# Design review: a minibinder against the RNase E inhibitor RraB

The target is Ribonuclease E inhibitor RraB, from Alphaproteobacteria.

Target sequence: MSDETWDWAEQRRDTEFTYAELKKEAGIAPGTVITLDLQFLPAETDSDEEAFMKALSSFGYDVNRYEEDDTVEATVEGVPFTIEDIWVHEERTTKIALARGFAPDGWGFWDPNDDSDEDDADDE

Starting binder sequence: QKKNFSRKEIKRLSRELYKYYREEVAYITDPKIAFRLLYRKVQKKLAEIVGYEPKYMAFLGGLFRR

Here is the predicted structure of the unmutated complex.
């Protein structure tokens, strides 16, 4: 699906809704700095996974590929938990994805108030 | 249970559980109720699997449109 036919207003409304509900359910303070994960699935028969991953990397995202369901993930550190700061990355990565036959499939982050040994667990 | 799961594994599991339980809440038309139930089902199940309450927040957009 091209950028011109994508329902950007709907995606923005989903992000605004999710932000409000996550803030309420998880108690995350606005502006708290998070590491944002954005996920994408192939949406076209001619999707180009390699080109998509390379493009994400060229914009500075940390890129992962899930083995089980063809998910491509873009990760970015230092994002304030606000609608606008999340949206900046969501919009950019979605444009990159649509041009290469991928569609957004959500986003997430680790609770920054968790004082666990996150660095020790990164090695998997 | 100790930390038997890496952060990457917990992220993947959380996302898989959201996809799984999304179907169970599909009949709920109020998006706030659907989100709350989905969030709680996933967090409860994730804790049962990994042995502690994980601190990963995940969202699958388009609850009504997908």
């Amino acid at each position: 699906m091209s950028d011109e036919t994508w329902d950007w207003a709907e995606q923005r409304r989903d992000t605004e809704f999710t932000y409000a509900e996550l803030k309420k359910e998880a108690g995350i303070a606005p502006g708290t700095v998070i590491t944002l994960d954005l996920q994408f699935l192939p949406a076209e028969t001619d999707s180009d996974e390699e080109a998509f991953m390379k493009a994400l990397s060229s914009f500075g995202y940390d890129v992962n590929r899930y083995e089980e369901d063809d998910t491509v993930e873009a990760t970015v550190e230092g994002v304030p938990f606000t609608i606008e700061d999340i949206w900046v990355h969501e919009e950019r990565t979605t444009k990159i994805a649509l041009a290469r036959g991928f569609a957004p499939d959500g986003w997430g982050f680790w609770d920054p108030n968790d004082d666990s040994d996150e660095d020790d667990a990164d090695d998997e | 249970q100790k930390k038997n799961f890496s952060r990457k594994e917990i992220k993947r599991l959380s996302r898989e559980l959201y996809k799984y339980y999304r179907e169970e809440v599909a009949y709920i038309t109020d998006p706030k109720i659907a989100f709350r139930l989905l969030y709680r089902k996933v967090q409860k199940k994730l804790a049962e699997i990994v042995g502690y309450e994980p601190k990963y927040m995940a969202f699958l957009g388009g609850l009504f449109r997908r």

The structures here were computed, and so was the direction of every binding change; none of it has been confirmed by measurement.

## 1. Lys19 to Arg with Met57 to Ile

With both substitutions introduced, the predicted verdict for binding was improvement, and the pair entered the working design. Lys19, on the binder's first helix, had made a salt bridge with the target's Asp105. Arg19 kept that bridge, added one to Asp69 and a hydrogen bond to Thr71, and lay against Leu41. Met57, on the binder's strand, had rested on the target's Ala26, Phe109 and Asp111; Ile57 touched Leu22, Ile28, Phe109 and Asp111, and kept the backbone pairing with Phe109. A positive side chain reaching two acids probably helped, but the two changes came together and their shares can't be separated.

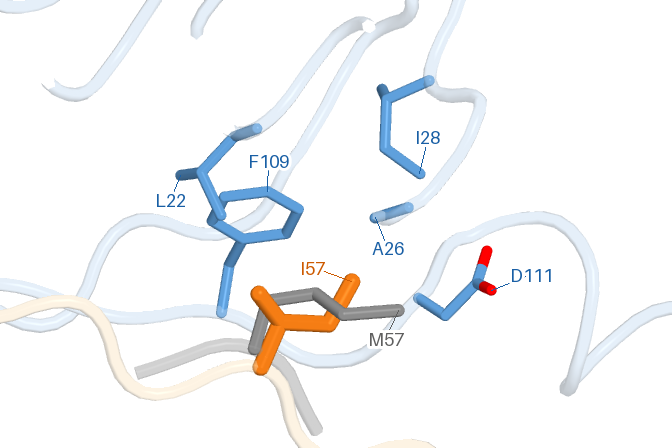
Met57 to Ile on the binder, with the old side chain in gray, the new one in orange, and the target's Leu22, Ala26, Ile28, Phe109 and Asp111 in blue. Each close-up shows one of several predicted models, with close polar atoms joined by dashes; the description keeps to bonds found in a majority of the models.

## 2. Pro31 to Glu with Ala58 to Asn

Binding with these two substitutions was predicted to hold, so the working design stayed as it was. Pro31 sits on the binder's second helix, against the target's Phe17. Glu31 kept that contact and added a salt bridge with the target's Arg13. On the strand, Ala58 had made only slight contact with Trp107 and Gly108, while Asn58 formed a hydrogen bond to Gln39. The new polar contacts brought no predicted gain, and the contacts don't say why.

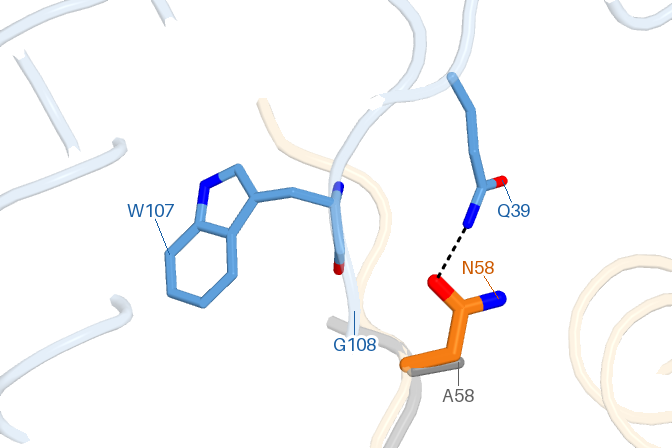
Ala58 to Asn on the binder, with the target's Gln39, Trp107 and Gly108.

## 3. Arg66 to Ser

Predicted binding verdict with Ser66 in the binder: steady. The candidate was not adopted. Arg66 is the binder's last residue, in a loop, and had no lasting contact with the target; neither did Ser66. Losing a positive charge here cost nothing visible, probably because the side chain was not engaged to begin with.

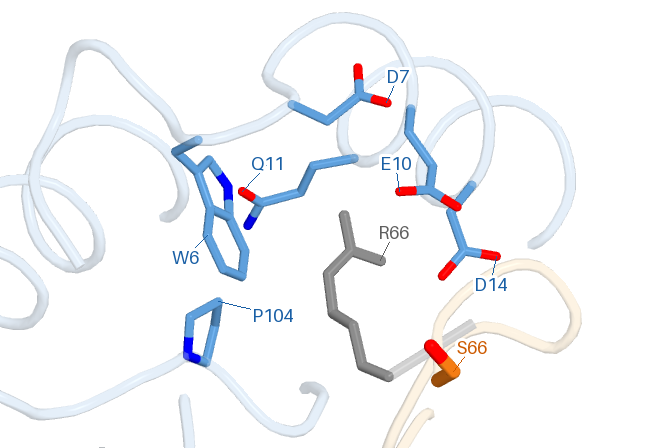
Arg66 to Ser on the binder, with the target's Trp6, Asp7, Glu10, Gln11, Asp14 and Pro104.

## 4. Pro31 to Glu

Here the call for binding was flat, again as a prediction, and Pro31 stayed in the working design. This candidate tested the helix 2 substitution without Asn58. Glu31 still lay against the target's Phe17, as Pro31 had, but the salt bridge with Arg13 seen in candidate 2 was absent. The retained contact with Phe17 may be why the exchange was tolerated.

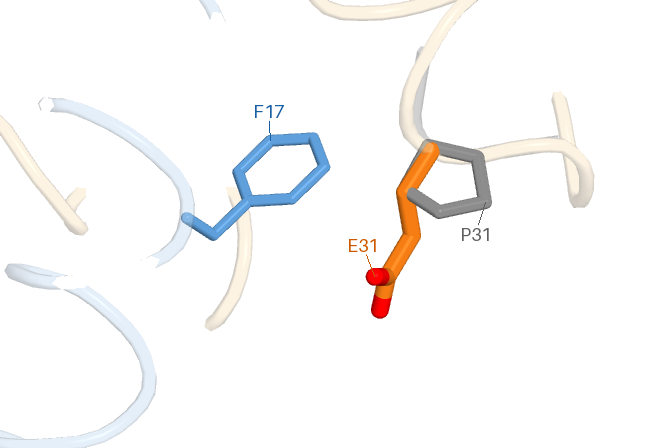
Pro31 to Glu on the binder, with the target's Phe17.

## 5. Leu60 to Ala

Following this substitution, the modelled complex showed unchanged binding, and Leu60 was kept. Leu60 lies in the loop after the binder's strand, where it rested on the target's Asp105 and Gly106. The smaller Ala60 hardly reached either. The leucine side chain therefore seems to have contributed little, which is plausible for a greasy group set beside an acid.

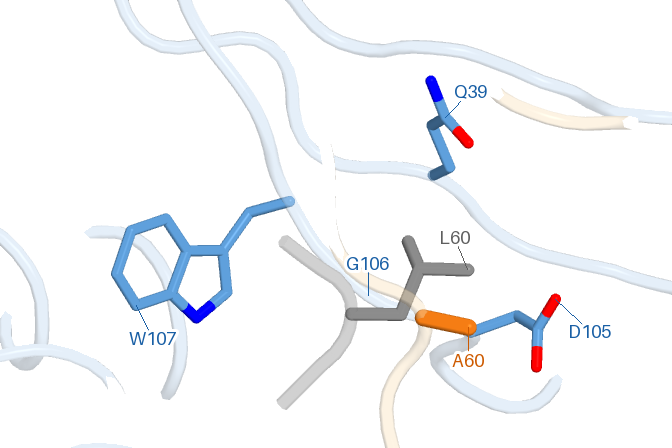
Leu60 to Ala on the binder, with the target's Gln39, Asp105, Gly106 and Trp107.

## 6. Arg7 to Leu with Phe59 to Val

Swapping in both substitutions was predicted to leave an equally good binder, so neither was taken up. On helix 1, Arg7 had been lying against the target's Trp110, and Leu7 did the same. On the strand, Val59 kept the contacts Phe59 had made with Thr18 and Leu22, along with its backbone pairing to Trp107. With the main contacts preserved at both positions, a level result is unsurprising.

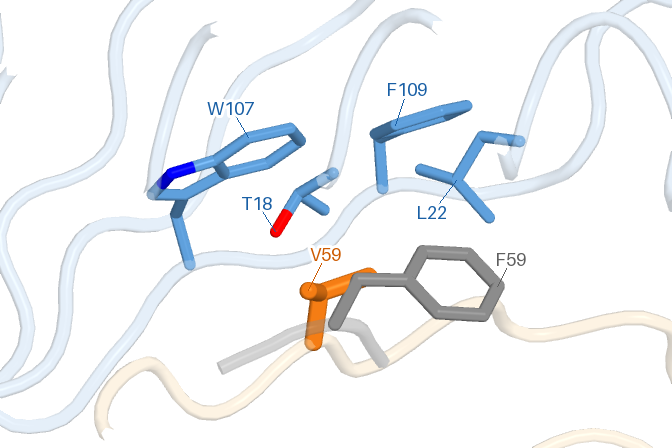
Phe59 to Val on the binder, with the target's Thr18, Leu22, Trp107 and Phe109.

## 7. Lys55 to Ser

With Ser55 introduced, the predicted verdict was no change, and Lys55 remained. This loop residue pairs through its backbone with the target's Asp111, and its side chain had rested on Asp114. Ser55 kept the backbone pairing and made a hydrogen bond to Asp114. A small polar group appears to have been an adequate substitute for the longer, charged one.

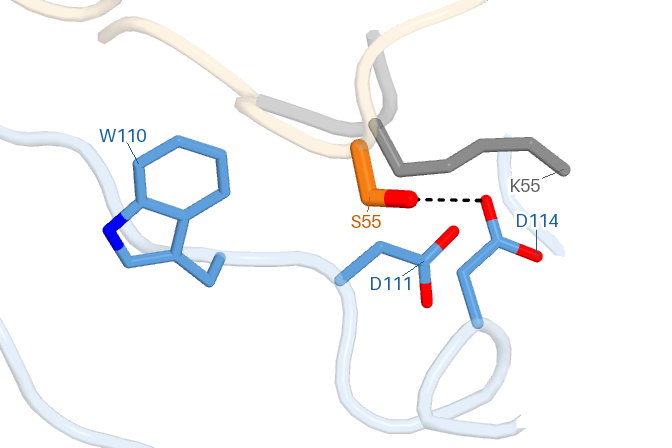
Lys55 to Ser on the binder, with the target's Trp110, Asp111 and Asp114.

## 8. Arg19 to Val with Phe59 to Val

Binding with this pair was predicted to worsen, and the candidate was dropped. Val19 had no lasting contact with the target, so the salt bridges from Arg19 to Asp69 and Asp105 disappeared, as did its hydrogen bond to Thr71. Val59 still touched Thr18 and paired with Trp107, though it no longer reached Leu22. Since Val59 had been tolerated beside Leu7 in candidate 6, the loss of charge at position 19 is the likelier cause, though it was not tested alone.

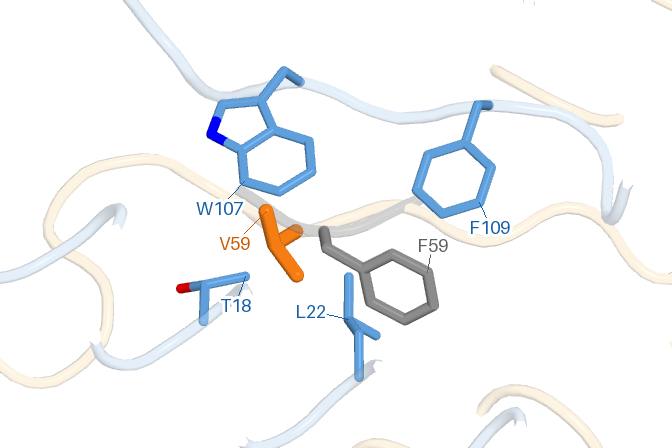
Phe59 to Val on the binder, with the target's Thr18, Leu22, Trp107 and Phe109.

## 9. Arg15 to Thr with Arg40 to Glu

Predicted binding verdict with Thr15 and Glu40 in the binder: steady. The working design kept both arginines. On helix 1, Arg15 had bridged to the target's Asp69, bonded to Thr71 and lain against Gln39 and Tyr66; Thr15 retained only a hydrogen bond to Gln39. On helix 2, Arg40 gave up its salt bridge with Glu25, and Glu40 made no lasting contact. Such losses would normally be expected to hurt, and the contacts don't explain why the prediction stayed level.

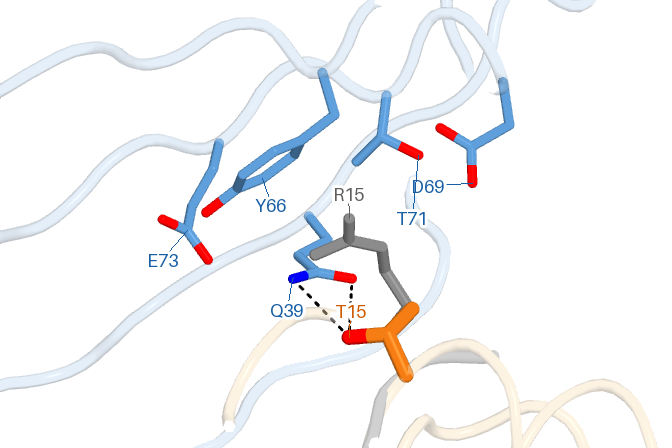
Arg15 to Thr on the binder, with the target's Gln39, Tyr66, Asp69, Thr71 and Glu73.

## 10. Arg12 to Glu with Leu60 to His and Leu63 to Ile

For these three substitutions the call was that binding would go up, and all three joined the working design. On helix 1, Glu12 stayed against the target's Tyr66 and Glu68, where Arg12 had been. In the loop, His60 formed hydrogen bonds to Gln39 and to the backbone of Asp105, in place of Leu60's contacts with Asp105 and Gly106. Ile63 lay against Phe17, which Leu63 had only grazed, and its backbone bonded to Asp14. The polar histidine probably suits its surroundings better than leucine did, but the gain belongs to the set.

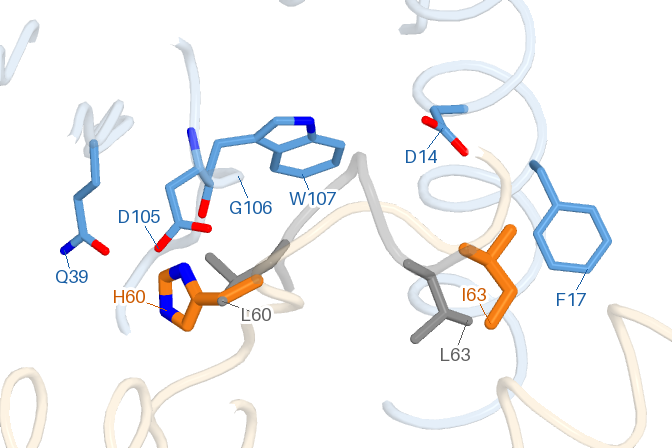
Leu60 to His and Leu63 to Ile on the binder, with the target's Asp14, Phe17, Gln39, Asp105, Gly106 and Trp107.

## 11. Tyr39 to Arg with Phe59 to Pro and His60 to Ile

Following these substitutions, the modelled complex showed badly impaired binding, and none was kept. On helix 2, Tyr39 had rested on the target's Leu22 and Glu25; Arg39 made only slight contact with Leu22 and Ala26. On the strand, Pro59 lost the backbone pairing with Trp107. In the loop, Ile60 lost both of His60's hydrogen bonds. Proline is a poor fit for a paired strand, so it is a strong suspect, but three changes at once leave the blame undivided.

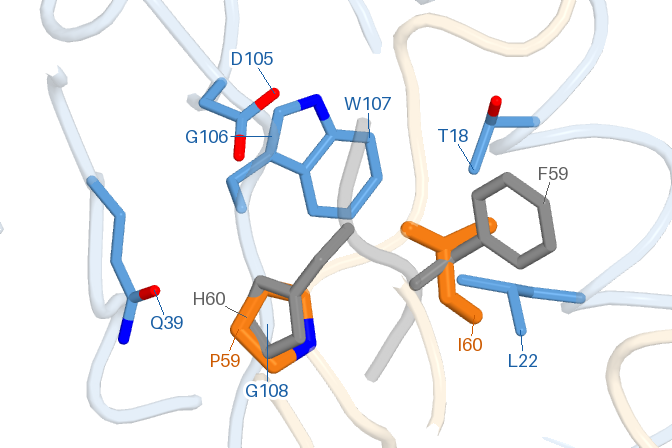
Phe59 to Pro and His60 to Ile, with the old binder laid onto the new pose and the target's Thr18, Leu22, Gln39, Asp105, Gly106, Trp107 and Gly108.

## 12. Arg36 to Lys with Tyr56 to Ile

Swapping in this pair was predicted to leave a much weaker binder, so the working design was unchanged. On helix 2, Lys36 still touched the target's Glu25 but lost the salt bridge Arg36 had made. On the strand, Tyr56 had lain against Gly108, Phe109 and Trp110; Ile56 touched Ile28, Phe109, Trp110 and Asp111, and the whole binder shifted in its modelled pose. Losing an aromatic ring beside the target's own aromatics may have mattered most, but this pair cannot settle it.

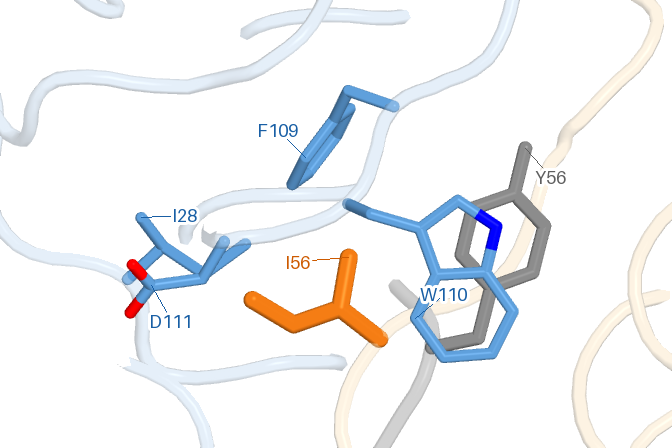
Tyr56 to Ile, with the old binder laid onto the new pose and the target's Ile28, Phe109, Trp110 and Asp111.

## 13. Glu12 to Arg

With Arg12 introduced, the predicted verdict was improvement, and it replaced Glu12 in the working design. This restored the starting residue at that position while keeping His60 and Ile63. Both side chains lay against the target's Tyr66 and Glu68. The likely difference is charge: arginine is attracted to Glu68, whereas glutamate is repelled by it. As a single substitution, it also suggests that Glu12 was not the source of the gain in candidate 10.

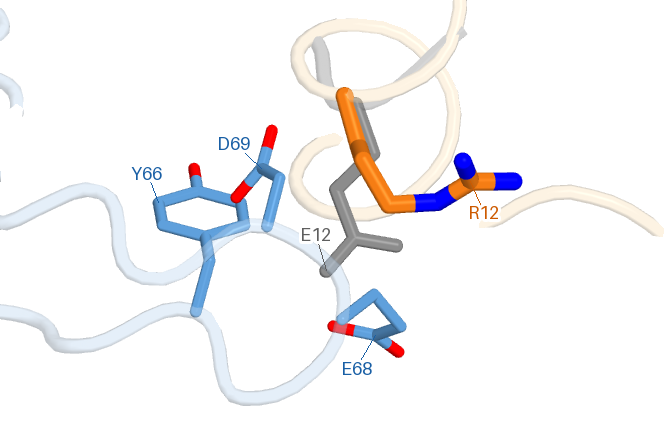
Glu12 to Arg on the binder, with the target's Tyr66, Glu68 and Asp69.

## 14. Lys8 to Arg with Ile10 to Val and Pro31 to Gln

Binding with these three substitutions was predicted to worsen, and none was retained. On helix 1, Arg8 kept Lys8's hydrogen bond to the backbone of the target's Arg65 and its contact with Tyr66, and added a salt bridge with Glu68. Val10 still lay against Trp110, and Gln31, on helix 2, against Phe17. The one listed loss was a hydrogen bond from the backbone of the binder's Arg65 to Asp14. These contacts don't account for the decline.

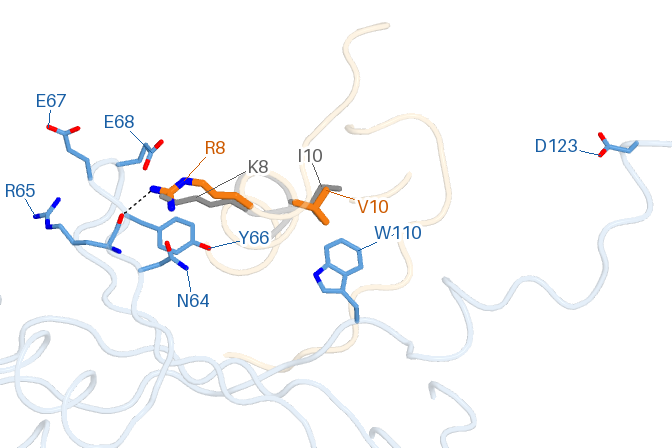
Lys8 to Arg and Ile10 to Val on the binder, with the target's Asn64, Arg65, Tyr66, Glu67, Glu68, Trp110 and Asp123.

## 15. Lys11 to Tyr

Predicted binding verdict with Tyr11 in the binder: much worsened. Lys11 stayed. From helix 1 it had made salt bridges with two target acids, Asp37 and Glu73. Tyr11 lay against Asp37 and Trp110 but could bridge to neither acid. Because nothing else was changed, the decline can be assigned to this position, and the missing positive charge is the likely reason.

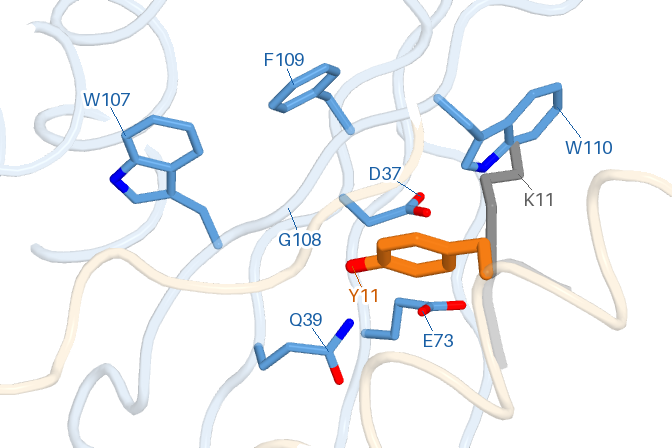
Lys11 to Tyr, with the old binder laid onto the new pose and the target's Asp37, Gln39, Glu73, Trp107, Gly108, Phe109 and Trp110.

## 16. Lys8 to Ile with Tyr56 to Ile

Here the call was that binding would go sharply down, and both substitutions were rejected. Ile8 had no lasting contact, losing Lys8's hydrogen bond to the backbone of the target's Arg65 and its contact with Tyr66. Ile56 kept only Phe109, where Tyr56 had also touched Gly108 and Trp110 and bonded to Gln39. The pose shifted again. Ile56 featured in both this candidate and candidate 12, which strengthens the case for tyrosine, though Ile56 was never tried alone.

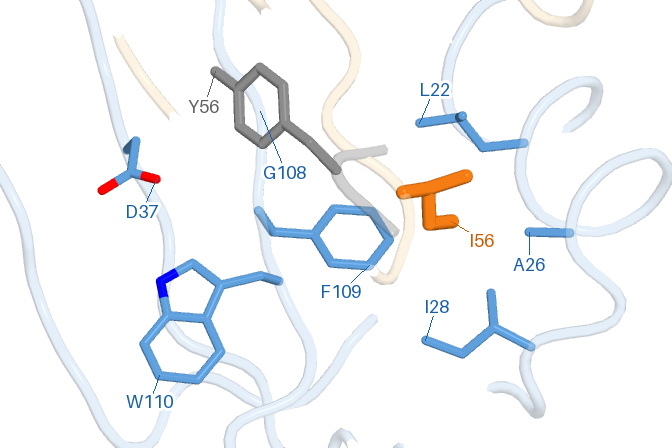
Tyr56 to Ile on the binder, with the target's Leu22, Ala26, Ile28, Asp37, Gly108, Phe109 and Trp110.

## The final design

The best design overall was the one reached at candidate 13. It differs from the start by Arg19, Ile57, His60 and Ile63, and was predicted to bind far better.

Final binder sequence: QKKNFSRKEIKRLSRELYRYYREEVAYITDPKIAFRLLYRKVQKKLAEIVGYEPKYIAFHGGIFRR

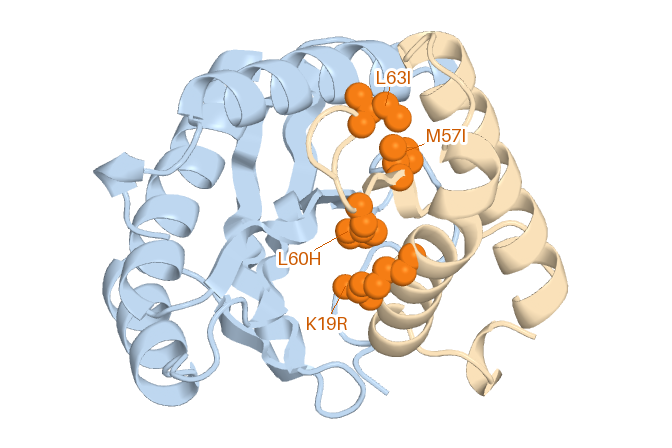
The whole final complex, with the target in pale blue, the binder in pale orange, and the side chains that differ from the start as orange spheres.

## What this target wants from a binder

The predictions favor a positively charged first helix facing the target's acids. Lys11, between Asp37 and Glu73, has the clearest support, and Arg12, near Glu68, was preferred to glutamate in a direct exchange. Arg19, facing Asp69 and Asp105, appeared in a gain and its removal in a loss, each time with a partner change. Not every charge mattered equally: Arg15 and Arg40 were replaced together without a predicted penalty.

On the strand, position 56 seems to want an aromatic side chain against Phe109 and Trp110; both candidates with isoleucine there fell sharply. Position 57 appears to suit a branched greasy residue near Leu22, Ile28 and Phe109. Position 59 tolerated valine in one pair, but proline is best avoided where the backbone pairs with Trp107.

In the following loop, a hydrogen-bonding side chain at 60 and isoleucine at 63, near Phe17, look favorable as a set. Positions 31, 55 and 66 each accepted a single polar replacement, so they offer freedom for other needs. Positions 8 and 10 remain open questions, having changed only in groups that declined; keeping Lys8 and Ile10 is the cautious choice.